# Side-chain requirements for binding a Sphingobacterium four-helix bundle

A helical surface that mixes hydrocarbon with charge poses a double problem: a binder must cover the nonpolar side chains without leaving their polar neighbours stripped of water and unpartnered. The site considered here, on a four-helix bundle protein from Sphingobacterium (possibly one domain of it), sets leucine, isoleucine, valine and phenylalanine among lysine, arginine and polar amides.

Target sequence: MEQEKTFERMKIIITQIGDCLGQEIDRDNPDEVLGKLQELASIQSTASYCLATAKQLHNSKIAQLLVSELYKGYTATDRKLIFLEVAKEEMFYLNLIDRYVANISHSIESLRSILSFKKHEIDQSRYQTT

Starting 90-residue minibinder: SDERDALIKKLIIAAFLAQSKISGSESSEVFDEILDGLVELSDAADKGGSNEELKKLIEKIEEIIKDASPDAYDIVKDVADEVMDYLDNN

The predicted pose of the binder on its target:
């Protein structure tokens, strides 16, 4: 029950992170680039915590299934396949947030590069005035 | 025995907790190795495997965790020692 409430809250947070990553911005507008960079930086620690939580929830589910008497009659191979199926939602969200954490870091780096390039273009245009 | 079975279950839980603390690209590969080892240990225990066989499987699992992360190993070490001590004396 407590683990189920944690999982439901985590799914909501992961969805919100995905929405943030999917929001389009005008990459030619430095104010929008800077605003997005600040937004992504502000959620980075939450996303990392969420990844750690998703990992713990998935591992706890697998441990519970492995210690359960329910699956003793199956072969080792069949038990592993059953565990994959029973814990597939936990695995899905673990994989999803793992990808989102990487995407947050990649997007931050990309936006910093865009901002740096825009600064360089502005500086070069100033030198071209007569 | 009931005590042996309880100790092995405790080890399983501790091993997955330890794996949850392993970060980075190796985390998924370490998970697969730990799961395979723990399933093998569980099967051996259920089929009345010898204490020597169980100890070898536990040592294998400990080595996987220790090689991946000393911090993760610290989580499982005391439980593994408890199980190994039980197997040595029973």
């Amino acid at each position: 029950m407590e683990q189920e409430k944690t999982f439901e809250r985590m799914k909501i947070i992961i969805t919100q992170i995905g929405d943030c990553l999917g929001q389009e911005i005008d990459r030619d507008n430095p104010d929008e680039v800077l605003g997005k960079l600040q937004e992504l930086a502000s959620i980075q620690s939450t996303a990392s915590y969420c990844l750690a939580t998703a990992k713990q929830l998935h591992n706890s589910k697998i441990a519970q299934l492995l210690v359960s008497e329910l699956y003793k009659g199956y072969t080792a191979t069949d038990r592993k396949l059953i565990f994959l199926e029973v814990a597939k939602e936990e695995m899905f969200y673990l994989n999803l947030i793992d990808r989102y954490v990487a995407n947050i870091s990649h997007s931050i780096e990309s936006l910093r590069s865009i901002l740096s390039f825009k600064k360089h273009e502005i500086d070069q245009s100033r030198y071209q005035t007569t | 025995s009931d005590e042996r079975d309880a100790l092995i279950k405790k080890l399983i839980i501790a091993a997955f907790l330890a794996q949850s603390k392993i970060s980075g690209s190796e985390s998924s590969e370490v998970f697969d190795e730990i799961l395979d080892g723990l399933v093998e240990l569980s099967d051996a225990a259920d089929k009345g495997g010898s204490n020597e066989e169980l100890k070898k499987l536990i040592e294998k699992i400990e080595e996987i965790i220790k090689d991946a992360s000393p911090d993760a190993y610290d989580i499982v070490k005391d439980v593994a020692d408890e199980v190994m001590d039980y197997l040595d004396n029973n």

All structures and effects described here are model predictions, and none has been tested by experiment. Each variant is made from, and compared with, the parent sequence, meaning the best design so far. Substitutions are always in the binder, which meets the target through its first two helices and the loop between them.

## 1. Position 43

The first variant has glutamate in place of Asp43, a helix 2 residue that only grazes the target's Arg79. The substitution is predicted to be advantageous and is carried forward. Glu43 lies against target Thr75 and Ala76 and hydrogen-bonds to the Ala76 backbone, probably because its extra methylene supplies the reach. Helix 2 gains packing elsewhere, although hydrogen bonds to target Lys55 and Asn59 disappear.

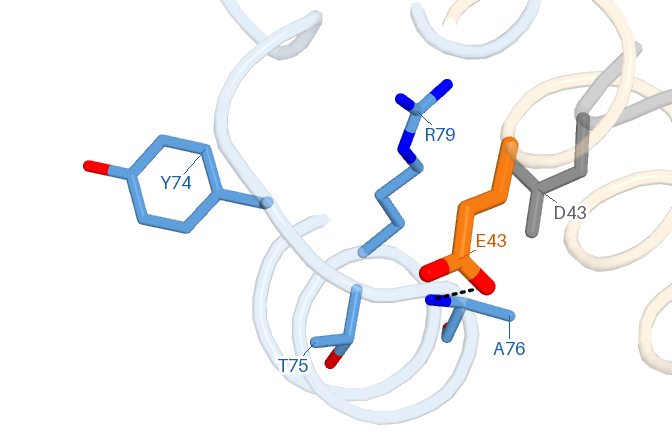
Glutamate in place of Asp43 near target Thr75, Ala76 and Arg79, with the old side chain gray, the new one orange and target residues blue. In every panel, a dashed line is a polar contact in that particular model; the discussion ignores those that don't recur across predictions.

## 2. Positions 31 and 43

Valine in place of Phe31, which rests on target His58 from helix 2, is combined with aspartate in place of Glu43, the partner of target Thr75 and Ala76. Predicted affinity decreases sharply, and no reliable binding geometry emerges. Only Val31 distinguishes this variant from the starting design, which suggests that valine is a poor stand-in for the ring.

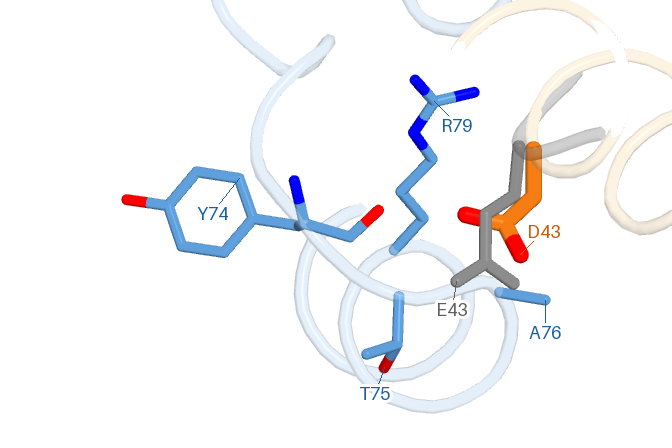
Aspartate in place of Glu43, with target Tyr74, Thr75, Ala76 and Arg79.

## 3. Positions 31 and 38

This variant has leucine in place of Phe31 and isoleucine in place of Leu38, helix 2 residues that contact target His58 and Leu66, respectively. It scores far below the parent sequence and cannot be placed with confidence. Both substitutions preserve hydrophobicity, so shape may be at fault, at either position.

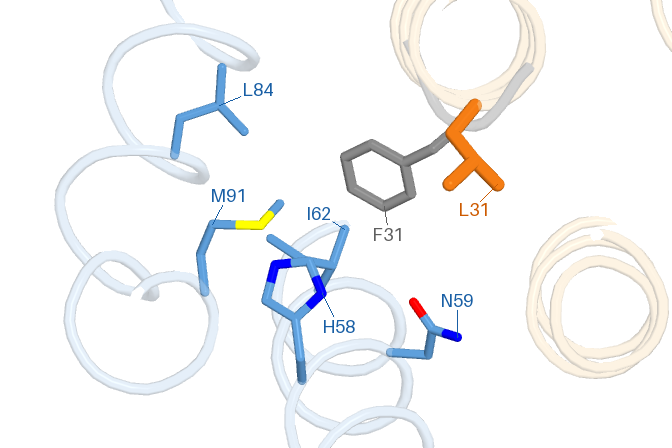
Leucine in place of Phe31 near target His58, Asn59 and Ile62, with the variant superposed on the parent's pose.

## 4. Position 12

Threonine in place of Ile12 alters a helix 1 residue that sits against target Leu66 and Val67. The variant is predicted to bind more weakly. Thr12 keeps the same neighbours, but its hydroxyl is probably ill suited to their hydrocarbon surface.

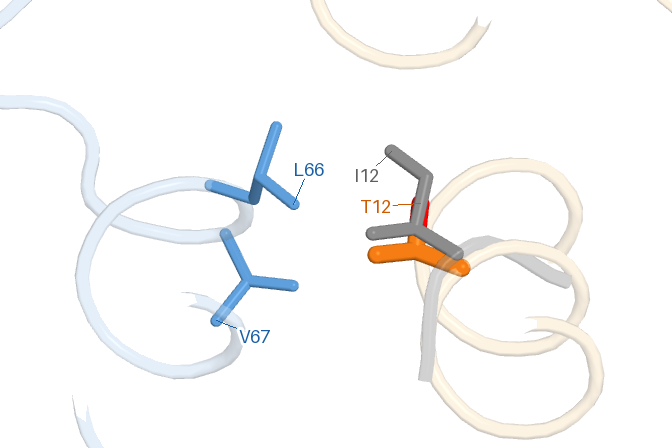
Threonine in place of Ile12, beside target Leu66 and Val67.

## 5. Positions 35 and 43

Phenylalanine in place of Leu35, which meets target Leu66, Lys80 and Leu84 from helix 2, accompanies aspartate in place of Glu43, which lies on target Thr75 and Ala76. The pair is predicted to be tolerated, with no clear gain, and the parent stays. Phe35 contacts target Ile62, Lys80 and Phe83, while Asp43 forms a salt bridge with target Arg79. These contacts, and new ones from helix 1, may offset those lost.

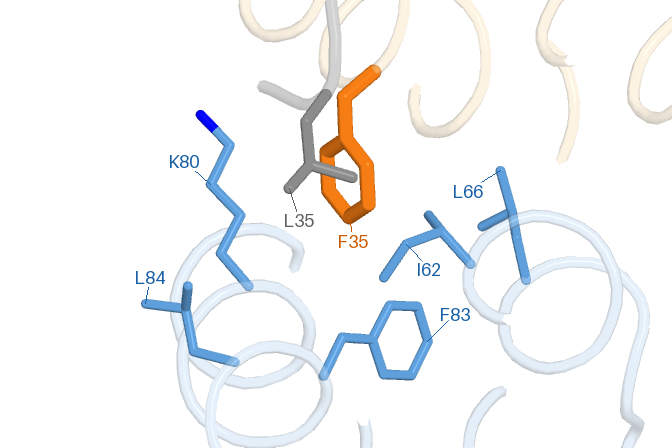
Phenylalanine in place of Leu35, among target Ile62, Leu66, Lys80, Phe83 and Leu84.

## 6. Position 9

Aspartate in place of Lys9 reverses the charge of a helix 1 residue that lies along target Val67 and pairs with target Glu69. The substitution is predicted to be severely damaging, leaving no dependable model of the complex. A short acid would be expected to repel Glu69 and to cover Val67 less well than lysine's aliphatic stem.

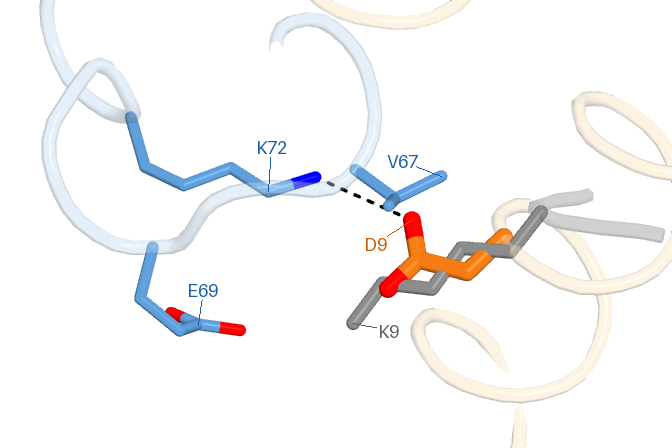
Aspartate in place of Lys9, with target Val67, Glu69 and Lys72.

## 7. Positions 16 and 46

Valine in place of Phe16 is paired with threonine in place of Asp46. In helix 1, Phe16 spans target Asn59, Ile62, Ala63 and Leu66; in helix 2, Asp46 touches target Lys72 and forms a salt bridge with target Arg79. The variant scores far below the parent, and its placement is uncertain. Lost bulk, lost charge or the low helix propensity of both β-branched replacements could be responsible.

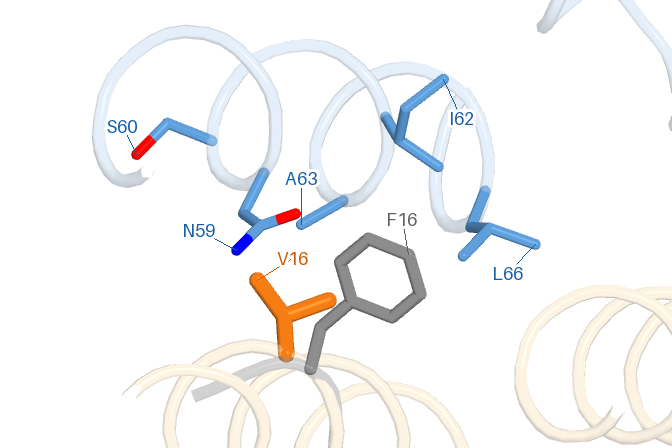
Valine in place of Phe16 near target Asn59, Ile62, Ala63 and Leu66, with the variant superposed on the parent's pose.

## 8. Positions 21 and 31

Here arginine in place of Lys21, a helix 1 residue without a stable target contact, joins tryptophan in place of Phe31, the neighbour of target His58. The variant is predicted to bind much more weakly. Arg21 also lacks a partner, Trp31 merely brushes target Asn59, and binder Leu35 and Asp36 lose their packing against target Lys80. The larger ring may displace helix 2, although its effect is not isolated.

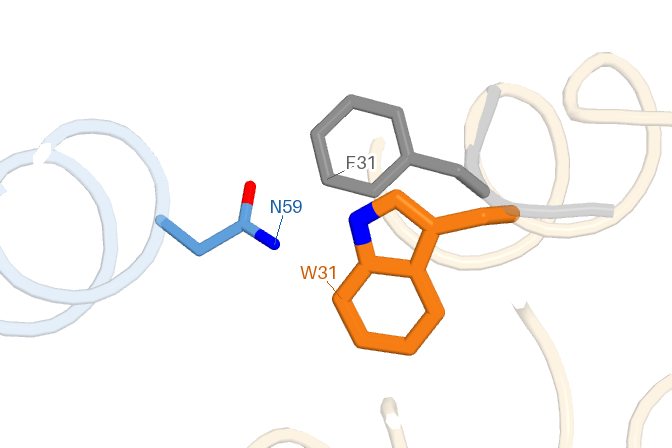
Tryptophan in place of Phe31 near target Asn59, with the parent superposed on the new pose.

## 9. Positions 19 and 20

Aspartate in place of Gln19 and asparagine in place of Ser20 alter adjacent helix 1 residues; the former barely reaches target Asn59 and the latter rests on it. Predicted affinity increases, and this variant becomes the parent. Asp19 forms a salt bridge and a backbone hydrogen bond with target Lys55, Asn20 lies against target Gln56, and both hydrogen-bond to Asn59. Together they appear to complement this polar end of the site more fully.

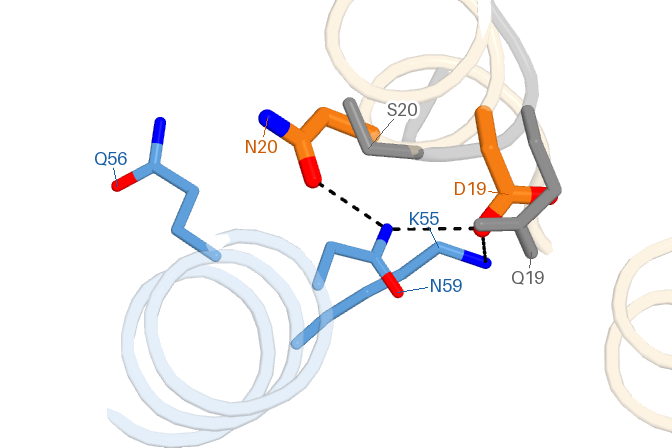
Aspartate in place of Gln19 and asparagine in place of Ser20, with target Lys55, Gln56 and Asn59.

## 10. Position 11

Valine in place of Leu11 shortens a helix 1 side chain that has no persistent target contact. Predicted affinity is essentially unchanged, and the parent is retained. Val11 likewise stays clear of the target, which probably explains the indifference.

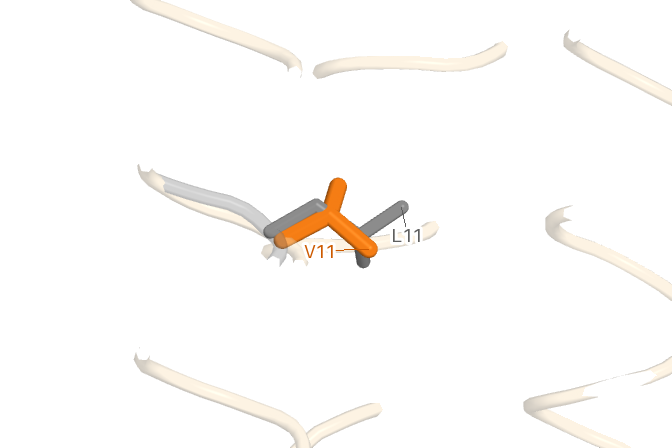
Valine in place of Leu11, with no target residue near enough to draw.

## 11. Positions 39 and 42

Helix 2 receives tryptophan in place of Val39, which fits against target Ala76, Arg79 and Phe83, and tyrosine in place of Ser42, which skims target Leu66 and Arg79. The combination is predicted to be highly damaging and yields no credible bound arrangement. One or both rings may be too large for the space between the proteins.

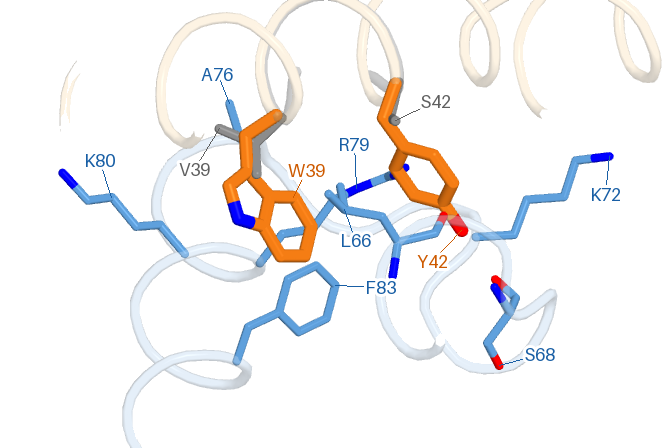
Tryptophan in place of Val39 and tyrosine in place of Ser42 near target Leu66, Ala76, Arg79 and Phe83, with the variant superposed on the parent's pose.

## 12. Positions 16 and 40

Tyrosine in place of Phe16, which covers target Asn59, Ile62, Ala63 and Leu66, comes with tyrosine in place of Glu40, a helix 2 residue in marginal contact with target Ala76. The variant scores below the parent. Tyr16 retains its neighbours and Tyr40 packs against Ala76, so the contacts do not explain the decline.

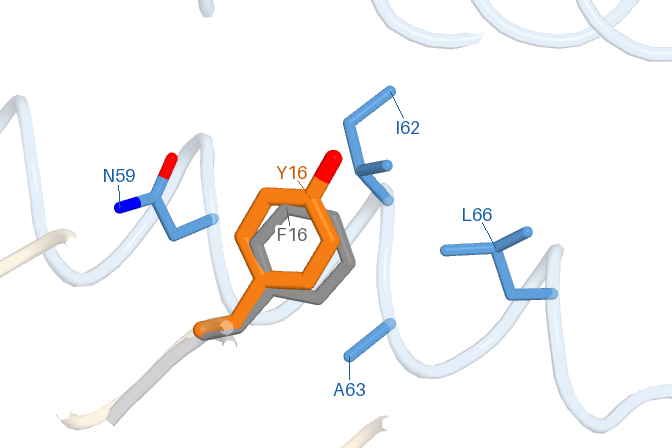
Tyrosine in place of Phe16, with target Asn59, Ile62, Ala63 and Leu66.

## 13. Position 16

Methionine in place of Phe16 puts a flexible chain where the ring meets target Asn59, Ile62, Ala63 and Leu66. The variant is predicted to bind more tightly and becomes the parent. Met16 keeps these contacts except Leu66, which binder Leu35 now touches. A long, pliable nonpolar side chain may let the helices settle more closely on the target.

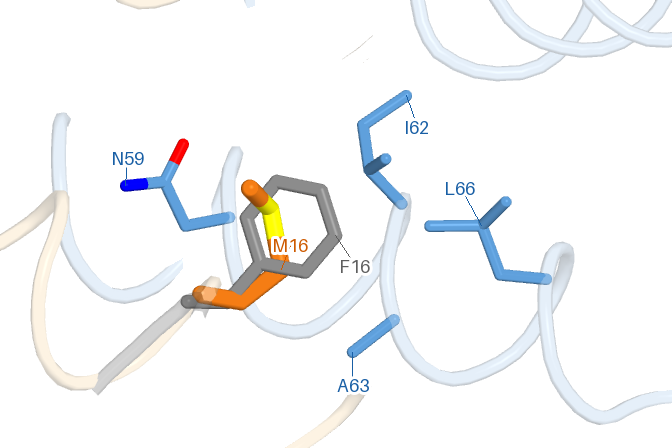
Methionine in place of Phe16, with target Asn59, Ile62, Ala63 and Leu66.

## 14. Position 12

Valine in place of Ile12 trims the side chain lying on target Leu66 and Val67. The substitution is predicted to be tolerated but is not carried forward. Val12 preserves both contacts. Since threonine is similar in size yet fared worse, nonpolar character seems to matter more here than length.

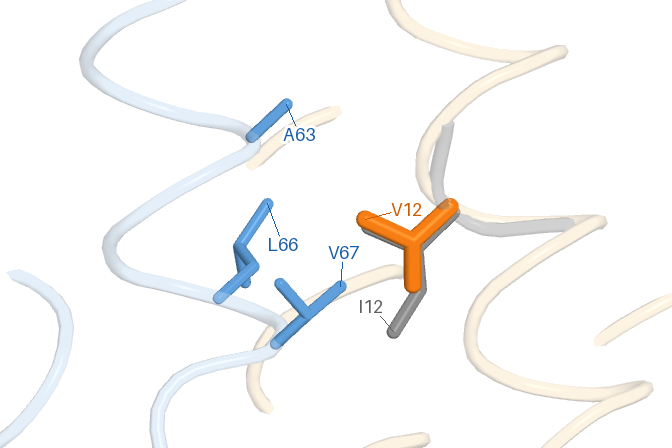
Valine in place of Ile12, with target Ala63, Leu66 and Val67.

## 15. Position 20

Serine in place of Asn20 removes the amide that touches target Gln56 and hydrogen-bonds to target Asn59. The variant scores about level with the parent, which is kept. Ser20 rests on Asn59, while binder Met16 and Ser42 gain hydrogen bonds to target Asn59 and Leu66. Asn20 thus looks dispensable, suggesting that Asp19 supplied most of their earlier joint gain.

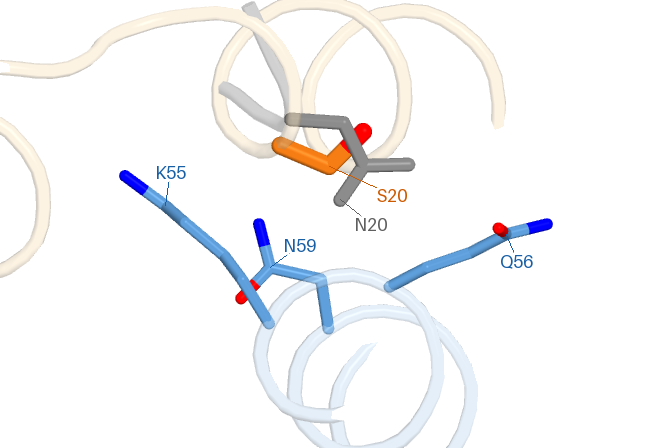
Serine in place of Asn20, with target Lys55, Gln56 and Asn59.

## 16. Positions 20 and 46

Glutamine in place of Asn20, the partner of target Gln56 and Asn59, is combined with asparagine in place of Asp46, which contacts target Lys72 and Arg79. Predicted affinity decreases. Gln20 touches both neighbours without the hydrogen bond, Asn46 cannot keep the Arg79 salt bridge, and binder Asp19 and Ile22 lose their backbone hydrogen bonds with target Lys55. Either substitution could account for the decline.

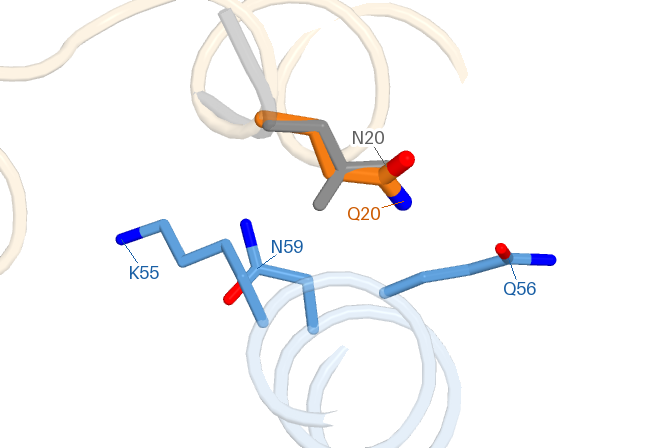
Glutamine in place of Asn20, with target Lys55, Gln56 and Asn59.

## 17. Position 27

Alanine in place of Ser27 removes a hydroxyl from a helix 2 residue only lightly touching target Lys55. The effect is predicted to be neutral, and the parent stands. Ala27 is equally peripheral, so the hydroxyl probably contributes little.

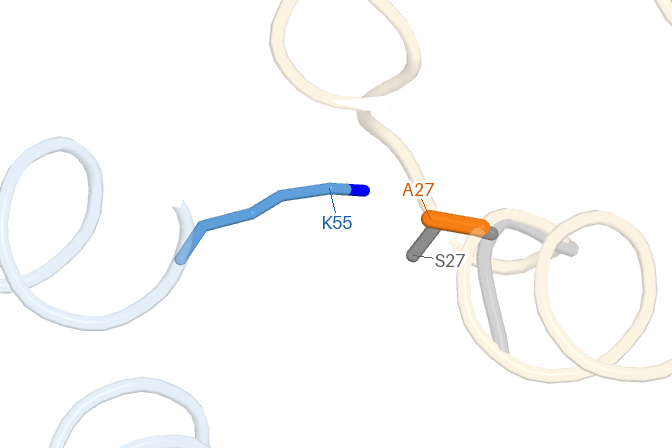
Alanine in place of Ser27, near target Lys55.

## The resulting design and what the predictions favor

The best design is variant 13, which carries Met16, Asp19, Asn20 and Glu43. It scores far above the starting design, and its interface is modelled with confidence.

Final sequence: SDERDALIKKLIIAAMLADNKISGSESSEVFDEILDGLVELSEAADKGGSNEELKKLIEKIEEIIKDASPDAYDIVKDVADEVMDYLDNN

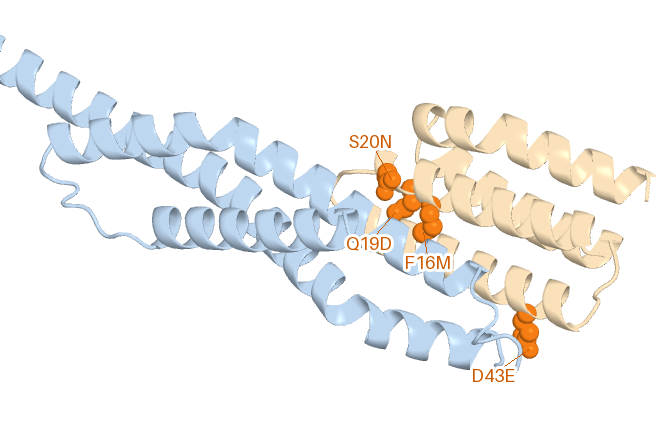
The final complex, with the target pale blue, the binder pale orange and side chains that differ from the start as orange spheres.

The predictions favor a closely fitted nonpolar centre over target Ile62, Ala63, Leu66, Val67 and Phe83. In the binder, this means isoleucine or valine at 12, methionine at 16 and phenylalanine at 31, supported by Leu35, Leu38 and Val39. Around that centre they favor complementary polar groups: Lys9 for target Glu69, Asp19 for target Lys55 and Asn59, and Glu43 for the backbone of target Ala76. Binder Asp32 and Asp36 pair with target Lys80, and Asp46 with target Arg79. Positions 11, 20 and 27 accept the smaller residues tried.

The clearest things to avoid are an acid at 9 and a polar group at 12. Replacing Phe31, shrinking position 16 to valine, putting large rings at 39 and 42, and removing the charge at 46 also appear unfavorable, although each was tried only alongside another substitution.